# A minibinder against an HTH LytTR-type domain-containing protein

The binder covers a surface of loops and strands on an HTH LytTR-type domain-containing protein from Bacteroidota. This surface joins the target's N-terminal loop to a stretch of aromatic and aliphatic side chains, interspersed with polar and charged groups.

Target sequence: MNIENFCTAEHGYLEFRFQRIKIPISQIIMLQADCNYTHVYLKDGKHYLFARTIKFFEYMLKEYNFERIHKTYMINCSHIRNYDSKSQNLILSDNLKATISRRRKCQLRGQISCLN

Starting binder, 94 residues: SEGARRLARFKSKADRFKKAVAEIKAAASTKQMKKQAKVLEREVNMLAKNIAGADPDNEDVVNNVEGQYIDVRYMLRLYVERYGLRHLLHKLRN

Predicted starting complex, target first:
């Protein structure tokens, strides 16, 4: 058994197997950086806090439809519902909001063009 | 405080983990053993840093430190069992 596989993102599940945490990736709406911690927000008010940087999750979820839209936010593109250009906020499932940085808007050009 | 007592226990355990990692590194003879030993060292150091920086009055942070401790403990246990270093198991007690 490879000790590096304490966390996997396979078959649509993000899993921390020693902690016995198994998260359906489709239920993840967004991730929010908090110093050395990352908040993971799911549908229906579910939430996890992990002692991993958001960059760790960016790597783990690289094969899934997530985008790093701000130094603080990574979002599941399947949960984008609207874009408010005045506030530069993406509106996500469950009315969650995440700010797009000016730098990151250039990197999301195709995703932004599909919004209202 | 209850959070402070929990963090003190995790610090004691992380200190023992650091000693275990030092022996693991000294015994690592193959490329794979050395690669995994470096992963374990990084994980123990990150755990120790997060214990030291944790707000003892923030239950979510203290609970997360516990989850990180669980991960690191099992990773160390798998390594010592795989490579015949079972004499180190006493440093990994819960």
């Amino acid at each position: 058994m490879n000790i590096e596989n304490f966390c996997t993102a396979e078959h649509g599940y993000l899993e921390f197997r020693f902690q016995r945490i198994k998260i359906p990736i489709s239920q993840i709406i967004m991730l929010q950086a908090d110093c050395n911690y990352t908040h993971v927000y799911l549908k229906d008010g579910k939430h996890y806090l992990f002692a991993r940087t958001i960059k760790f999750f960016e790597y783990m979820l690289k094969e899934y439809n997530f985008e790093r839209i701000h130094k603080t936010y990574m979002i599941n593109c399947s949960h984008i519902r609207n874009y408010d250009s005045k506030s530069q906020n993406l509106i996500l499932s469950d009315n969650l909001k995440a700010t797009i940085s000016r730098r990151r808007k250039c990197q999301l050009r195709g995703q932004i063009s599909c919004l209202n | 405080s209850e959070g402070a007592r929990r963090l003190a226990r995790f610090k004691s355990k992380a200190d023992r983990f650091k000693k275990a990692v030092a022996e693991i590194k000294a015994a690592a003879s193959t490329k794979q053993m050395k690669k995994q030993a470096k992963v374990l060292e990084r994980e123990v150091n990150m755990l120790a840093k997060n214990i030291a920086g944790a707000d003892p009055d923030n239950e979510d942070v203290v609970n997360n430190v516990e989850g990180q401790y669980i991960d690191v403990r099992y990773m160390l246990r798998l390594y010592v069992e795989r490579y015949g270093l079972r004499h180190l198991l006493h440093k990994l007690r819960n």

Helix 2 of the binder meets target I3 and E4, and its E43 forms a salt bridge with target R52. Helix 3 runs from target Y37 and F50, past Q19, F18 and F6, to I3 and M1. Each trial alters the best design so far, called the incumbent, and is judged against it. All structures and changes in binding described here are computed, not measured.

## The N-terminal loop and the strands

The first trial, V39F, seems to help predicted binding. The binder's valine touches only target E4, whereas phenylalanine also reaches I3 and F6, and binder Q36 gains a hydrogen bond to target E4. The larger ring plausibly covers more of the loop's nonpolar surface. The change is carried forward.

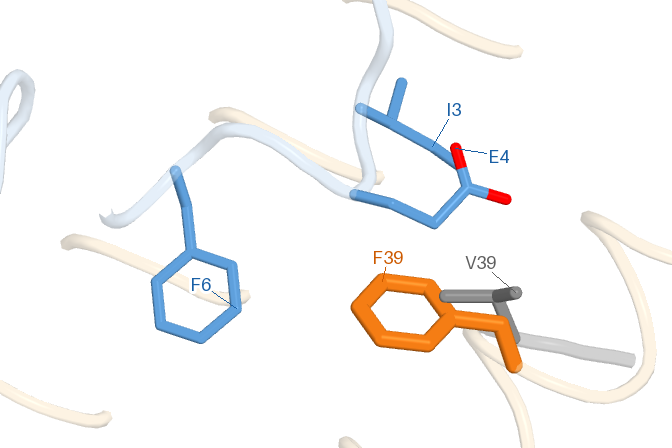
V39F beside target I3, E4 and F6, with the old side chain in gray, the new one in orange and target residues in blue. Dashes in these pictures mark polar contacts in a single prediction; the description keeps to bonds found in a majority of the models.

For D60M, the prediction is, in a word, better. Aspartate only grazes target L49, while methionine lies against both H47 and L49. A flexible, uncharged side chain probably suits these strand residues better than a short carboxylate that prefers water. M60 joins F39 in the incumbent.

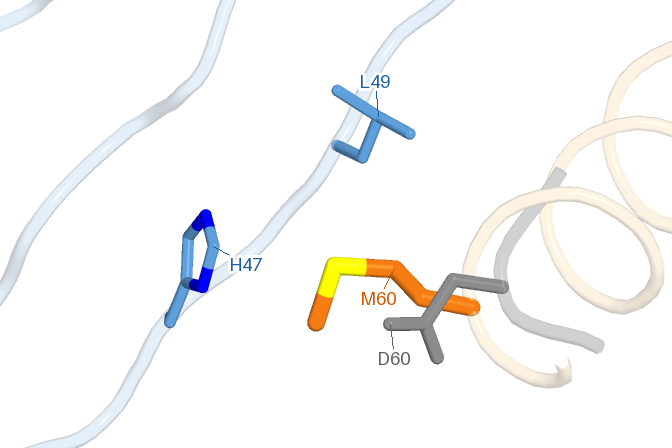
D60M beside target H47 and L49.

Swapped into the incumbent, N50Y impairs predicted binding. Asparagine makes only glancing contact with target N36, Y37 and A51, whereas tyrosine rests against them and hydrogen-bonds to the N36 backbone. Nearby, binder N64 gives up its packing against target L49 and engages A51. The richer contacts do not explain the poorer result, and the binder keeps N50.

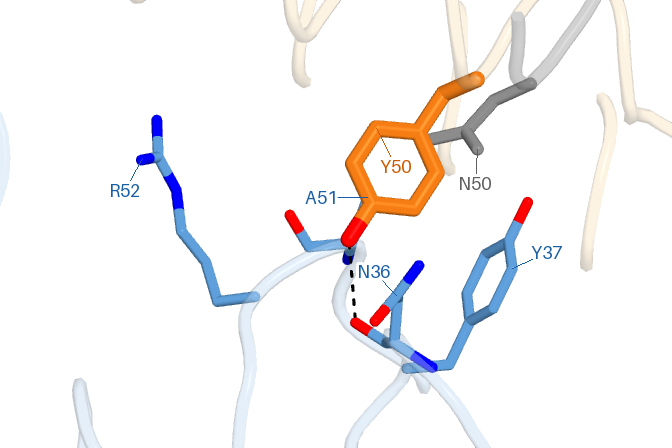
N50Y beside target N36, Y37, A51 and R52.

## The surface around target I3, F6 and Q19

M75L appears to hurt predicted binding severely. Methionine lies against target I3 and F6; leucine keeps F6 but exchanges I3 for N5. Since both side chains are hydrophobic, the difference may be one of shape, with branched leucine unable to follow the path of the slender methionine. The change is set aside.

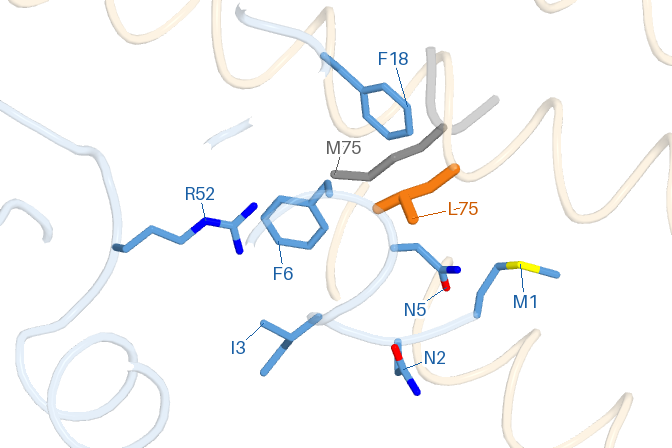
M75L with nearby target residues, including I3, N5, F6 and F18.

The computed verdict on L40F is simply worse. Leucine sits against target I3, which phenylalanine scarcely reaches. Binder Q36 and F39 also lose contact with that isoleucine, although binder Y79 gains it. The ring may be too bulky for the local packing, and the incumbent retains L40.

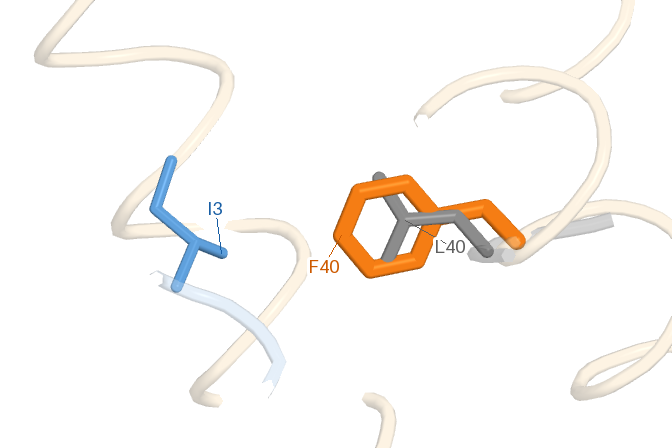
L40F beside target I3.

Introduced into the incumbent, D71I greatly weakens modelled binding. Aspartate hydrogen-bonds to target Q19; isoleucine touches Q19 and F18, but its side chain cannot form that bond. Binder M60 and N64 also lose packing against the strands, while binder K35 gains a salt bridge with target E4. The missing polar partner for target Q19 is a likely cause, and D71 stays.

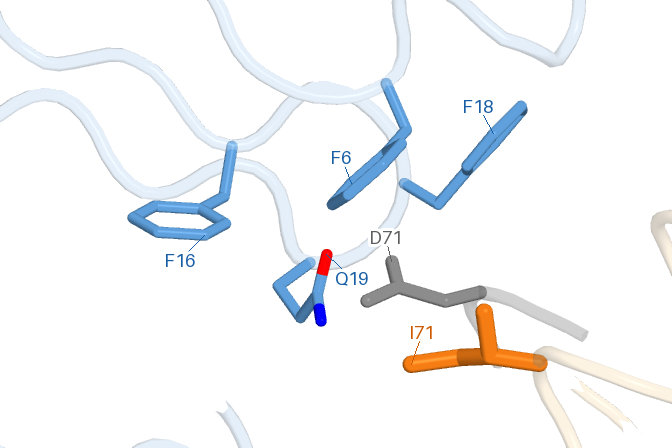
D71I beside target F6, F16, F18 and Q19.

M75E seems to do great harm to predicted binding. The variant cannot be placed reliably on the target, so its contacts are unknown. A reasonable inference is that a charged group is poorly tolerated where methionine meets the nonpolar target residues I3 and F6. The incumbent is unchanged.

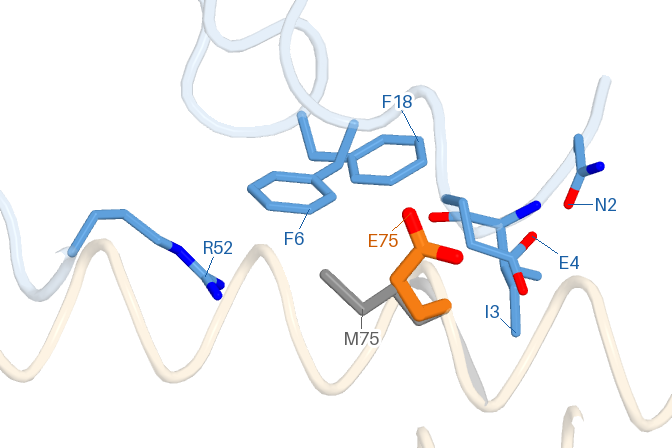
M75E, with the variant laid onto the earlier design's pose, near target residues including I3, E4, F6 and F18.

Taken together, K49D and G67H are predicted to be far worse. Binder K49 brushes target N36, while the aspartate finds no lasting contact. The backbone of binder G67 hydrogen-bonds to target Q19, whereas histidine leans on Q19 without that bond. Disturbing this glutamine may again be costly, but the effect cannot be separated from the charge reversal at binder position 49. Neither change is kept.

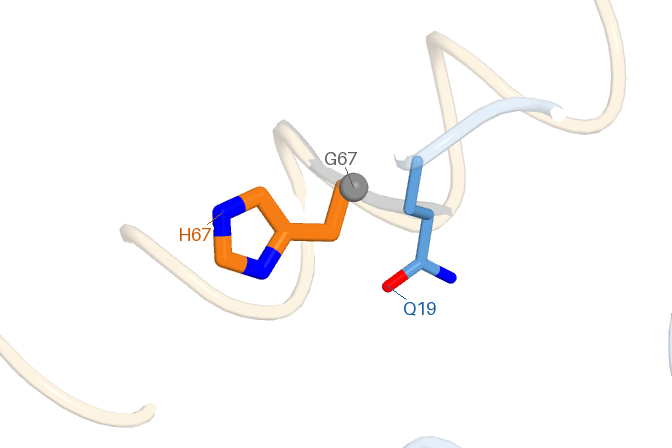
G67H beside target Q19.

## Helix 3 along target Y37 and F18

Made together in the incumbent, N64A and Y74G strongly boost predicted binding. Alanine preserves the asparagine's packing against target Y37, L49 and F50 but gives up its hydrogen bond to the L49 backbone, and binder V61 and V65 gain contact with target Y37. Glycine loses most of the tyrosine's contact with target F18. A smaller residue at binder position 64 may let the helix settle against the strands, although this trial cannot apportion the credit. Both changes are carried forward.

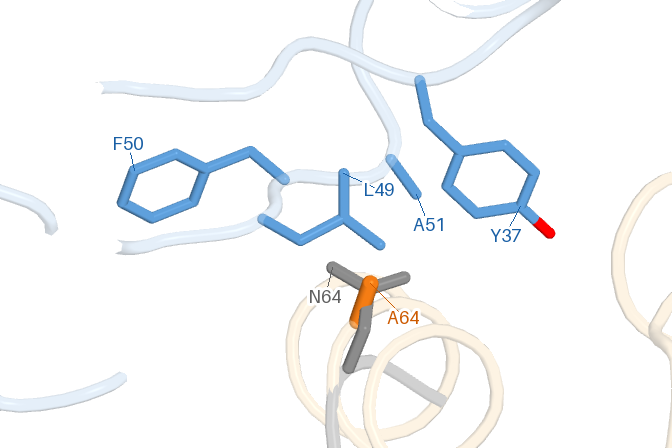
N64A beside target Y37, L49, F50 and A51.

L78V seems not to matter for predicted binding. Valine touches target I3 and F18 just as leucine does, which suggests that the extra length of leucine adds little. With nothing gained, the incumbent keeps L78.

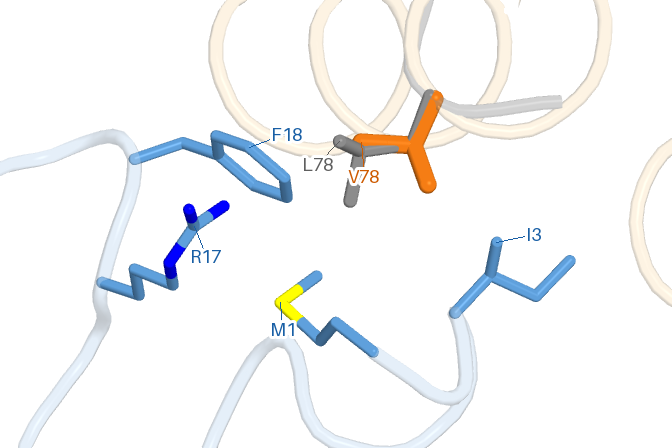
L78V beside target M1, I3, R17 and F18.

The pair G74Y and R82K is, in a word, neutral in the prediction. The restored tyrosine lies against target F18, while lysine loses the arginine's hydrogen bond to the backbone of target M1 and finds no stable replacement. Either both contacts are of little consequence or their effects cancel. The pair is not adopted.

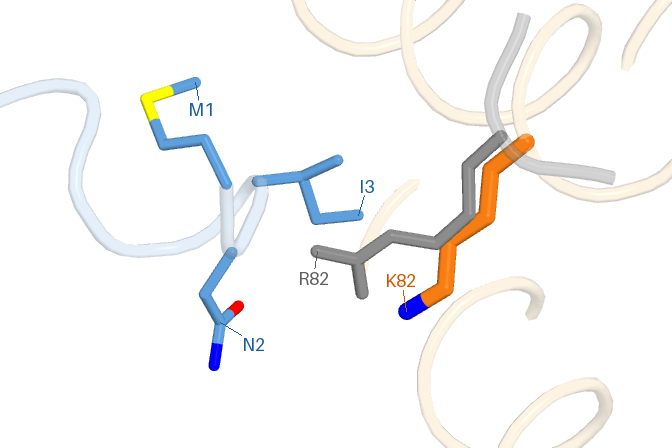
R82K beside target M1, N2 and I3.

## Contacts with target I3, E4 and F18

Placed in the incumbent together, F39E and L78S leave modelled binding about the same. Glutamate loses the ring's contact with target E4 and only skims I3, while serine trades leucine's packing against target I3 and F18 for faint contact with R17 and F18. The contacts do not explain this tolerance, particularly given the earlier benefit of V39F. Neither change is retained.

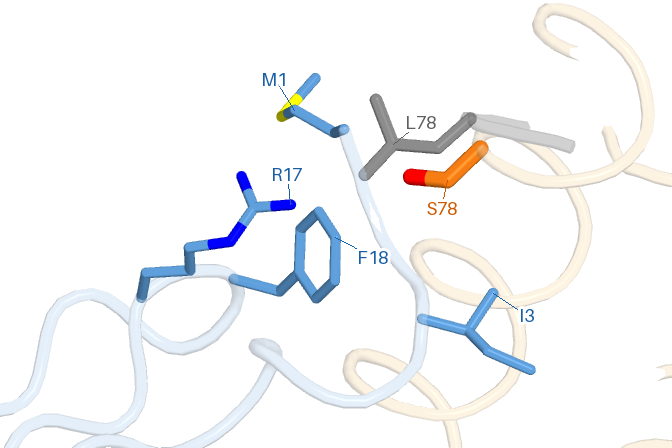
L78S beside target M1, I3, R17 and F18.

F39Y appears to make little difference to predicted binding. Tyrosine keeps the contact with target E4 and adds I3, while binder Q36 moves its hydrogen bond from target E4 to N2. The added hydroxyl seems to be accommodated without net benefit, and F39 remains.

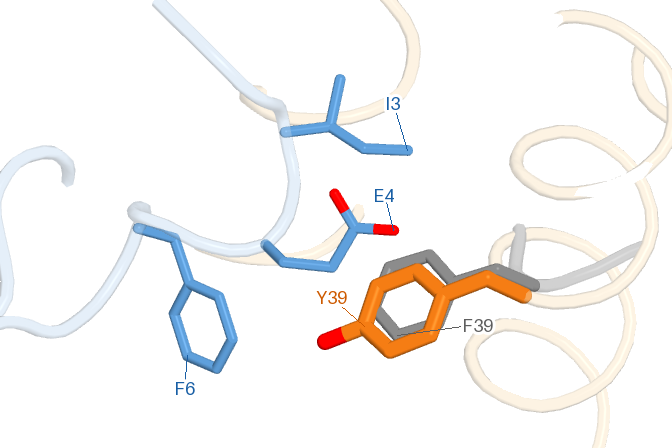
F39Y beside target I3, E4 and F6.

The computed effect of G74W is best summed up as neutral. Tryptophan rests on target F18, which glycine hardly contacts. That the smallest and largest side chains fare alike suggests that reaching F18 from this position brings little net gain. The incumbent keeps G74.

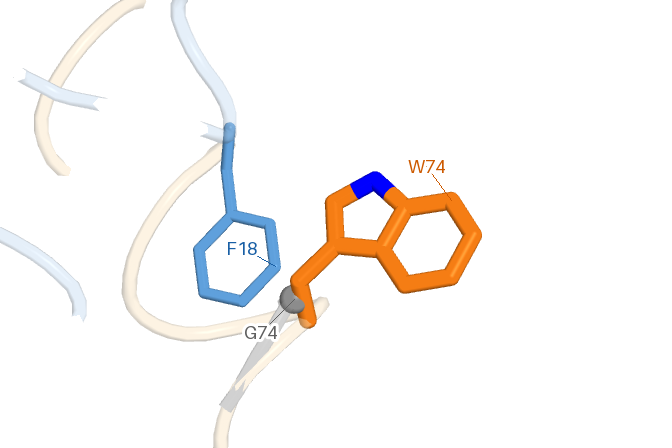
G74W beside target F18.

Substituted into the incumbent, Q36L does not appreciably alter predicted binding. Glutamine touches target I3 and E4 and hydrogen-bonds to E4, whereas leucine keeps only the packing against E4. That hydrogen bond is probably worth little, perhaps because water can satisfy the same groups. The binder retains Q36.

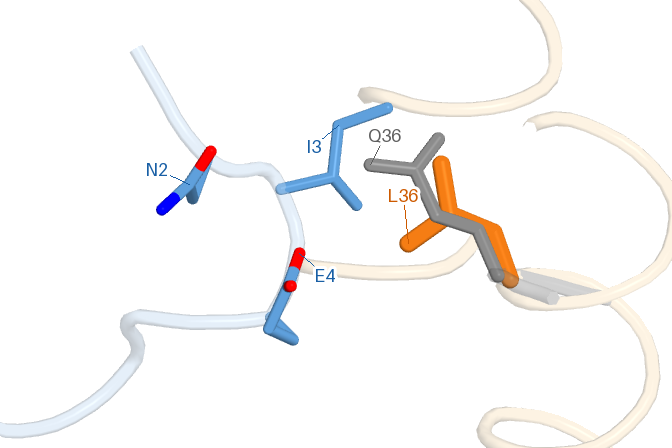
Q36L beside target N2, I3 and E4.

L78M seems to have little bearing on modelled binding. Methionine preserves leucine's contacts with target I3 and F18 and extends to M1. The end of the target chain may be too mobile to reward the extra reach, and the change is not taken up.

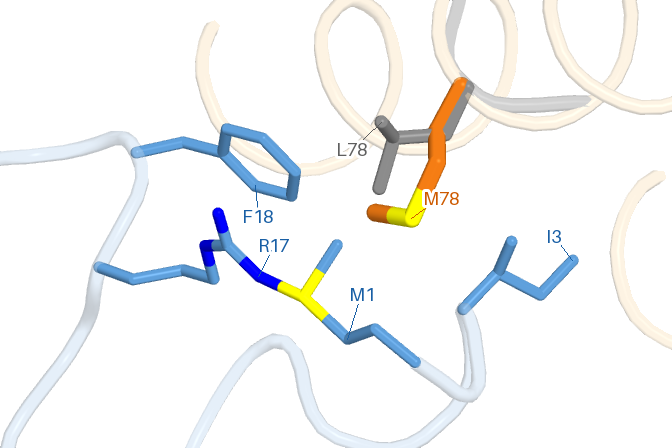
L78M beside target M1, I3, R17 and F18.

For L78S alone, the prediction is again neutral. In place of leucine's packing, serine makes only light contact with target M1, I3, R17 and F18. Alongside the valine and methionine variants, this suggests that binder position 78 need not be hydrophobic, despite its nonpolar neighbours. The incumbent stands.

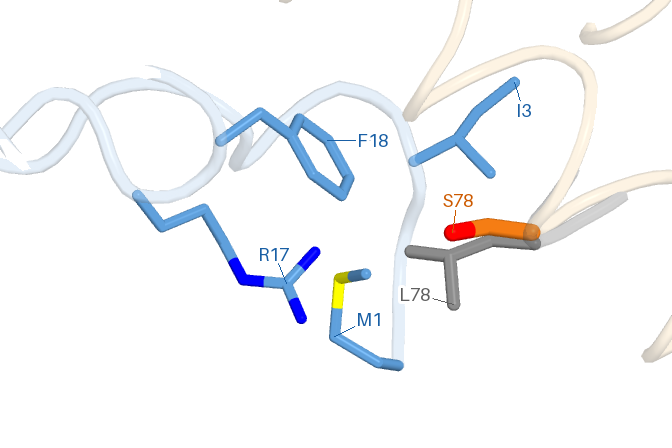
L78S as a single change, beside target M1, I3, R17 and F18.

## The interface as a whole

The best design overall carries V39F, D60M, N64A and Y74G. It is predicted to bind far better than the starting design, and its interface is modelled with confidence.

Final binder sequence: SEGARRLARFKSKADRFKKAVAEIKAAASTKQMKKQAKFLEREVNMLAKNIAGADPDNEMVVNAVEGQYIDVRGMLRLYVERYGLRHLLHKLRN

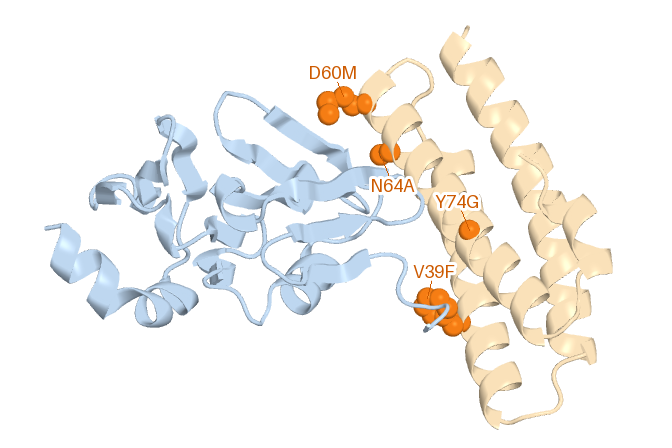
The final complex, with the target in pale blue, the binder in pale orange and side chains that differ from the start as orange spheres.

The predictions favor an interface carried chiefly by helix 3. Binder position 75 is best served by methionine, which in the final design touches target I3, E4, F6 and F18; both leucine and glutamate are heavily penalized. Target Q19 appears to want hydrogen-bonding partners, supplied by the side chain of binder D71 and the backbone of binder G67. Isoleucine at 71 is to be avoided, as is the combination of histidine at 67 with aspartate at 49.

Over the target's strands, the predictions favor methionine rather than aspartate at binder position 60, against target H47 and L49. They also favor alanine at binder position 64, against target Y37, L49 and F50, in company with glycine at 74. The tolerance of large rings at 74 points to alanine as the likelier contributor, although N64A is never tested alone.

On helix 2, the predictions prefer leucine to phenylalanine at 40 and asparagine to tyrosine at 50, so added bulk is no general remedy. Phenylalanine improves on valine at 39, yet the final design also accepts tyrosine there, or glutamate when paired with L78S. The salt bridge from binder E43 to target R52 persists, but its value is untested.

Binder positions 36, 74 and 78 accept the replacements tried, as does 82 in a paired change, and extra contacts from 74 or 78 bring no predicted gain. What the predictions favor most is a binder that keeps methionine against target I3 and F6, preserves the hydrogen bonds to target Q19, and presents a close-fitting nonpolar face to the strands.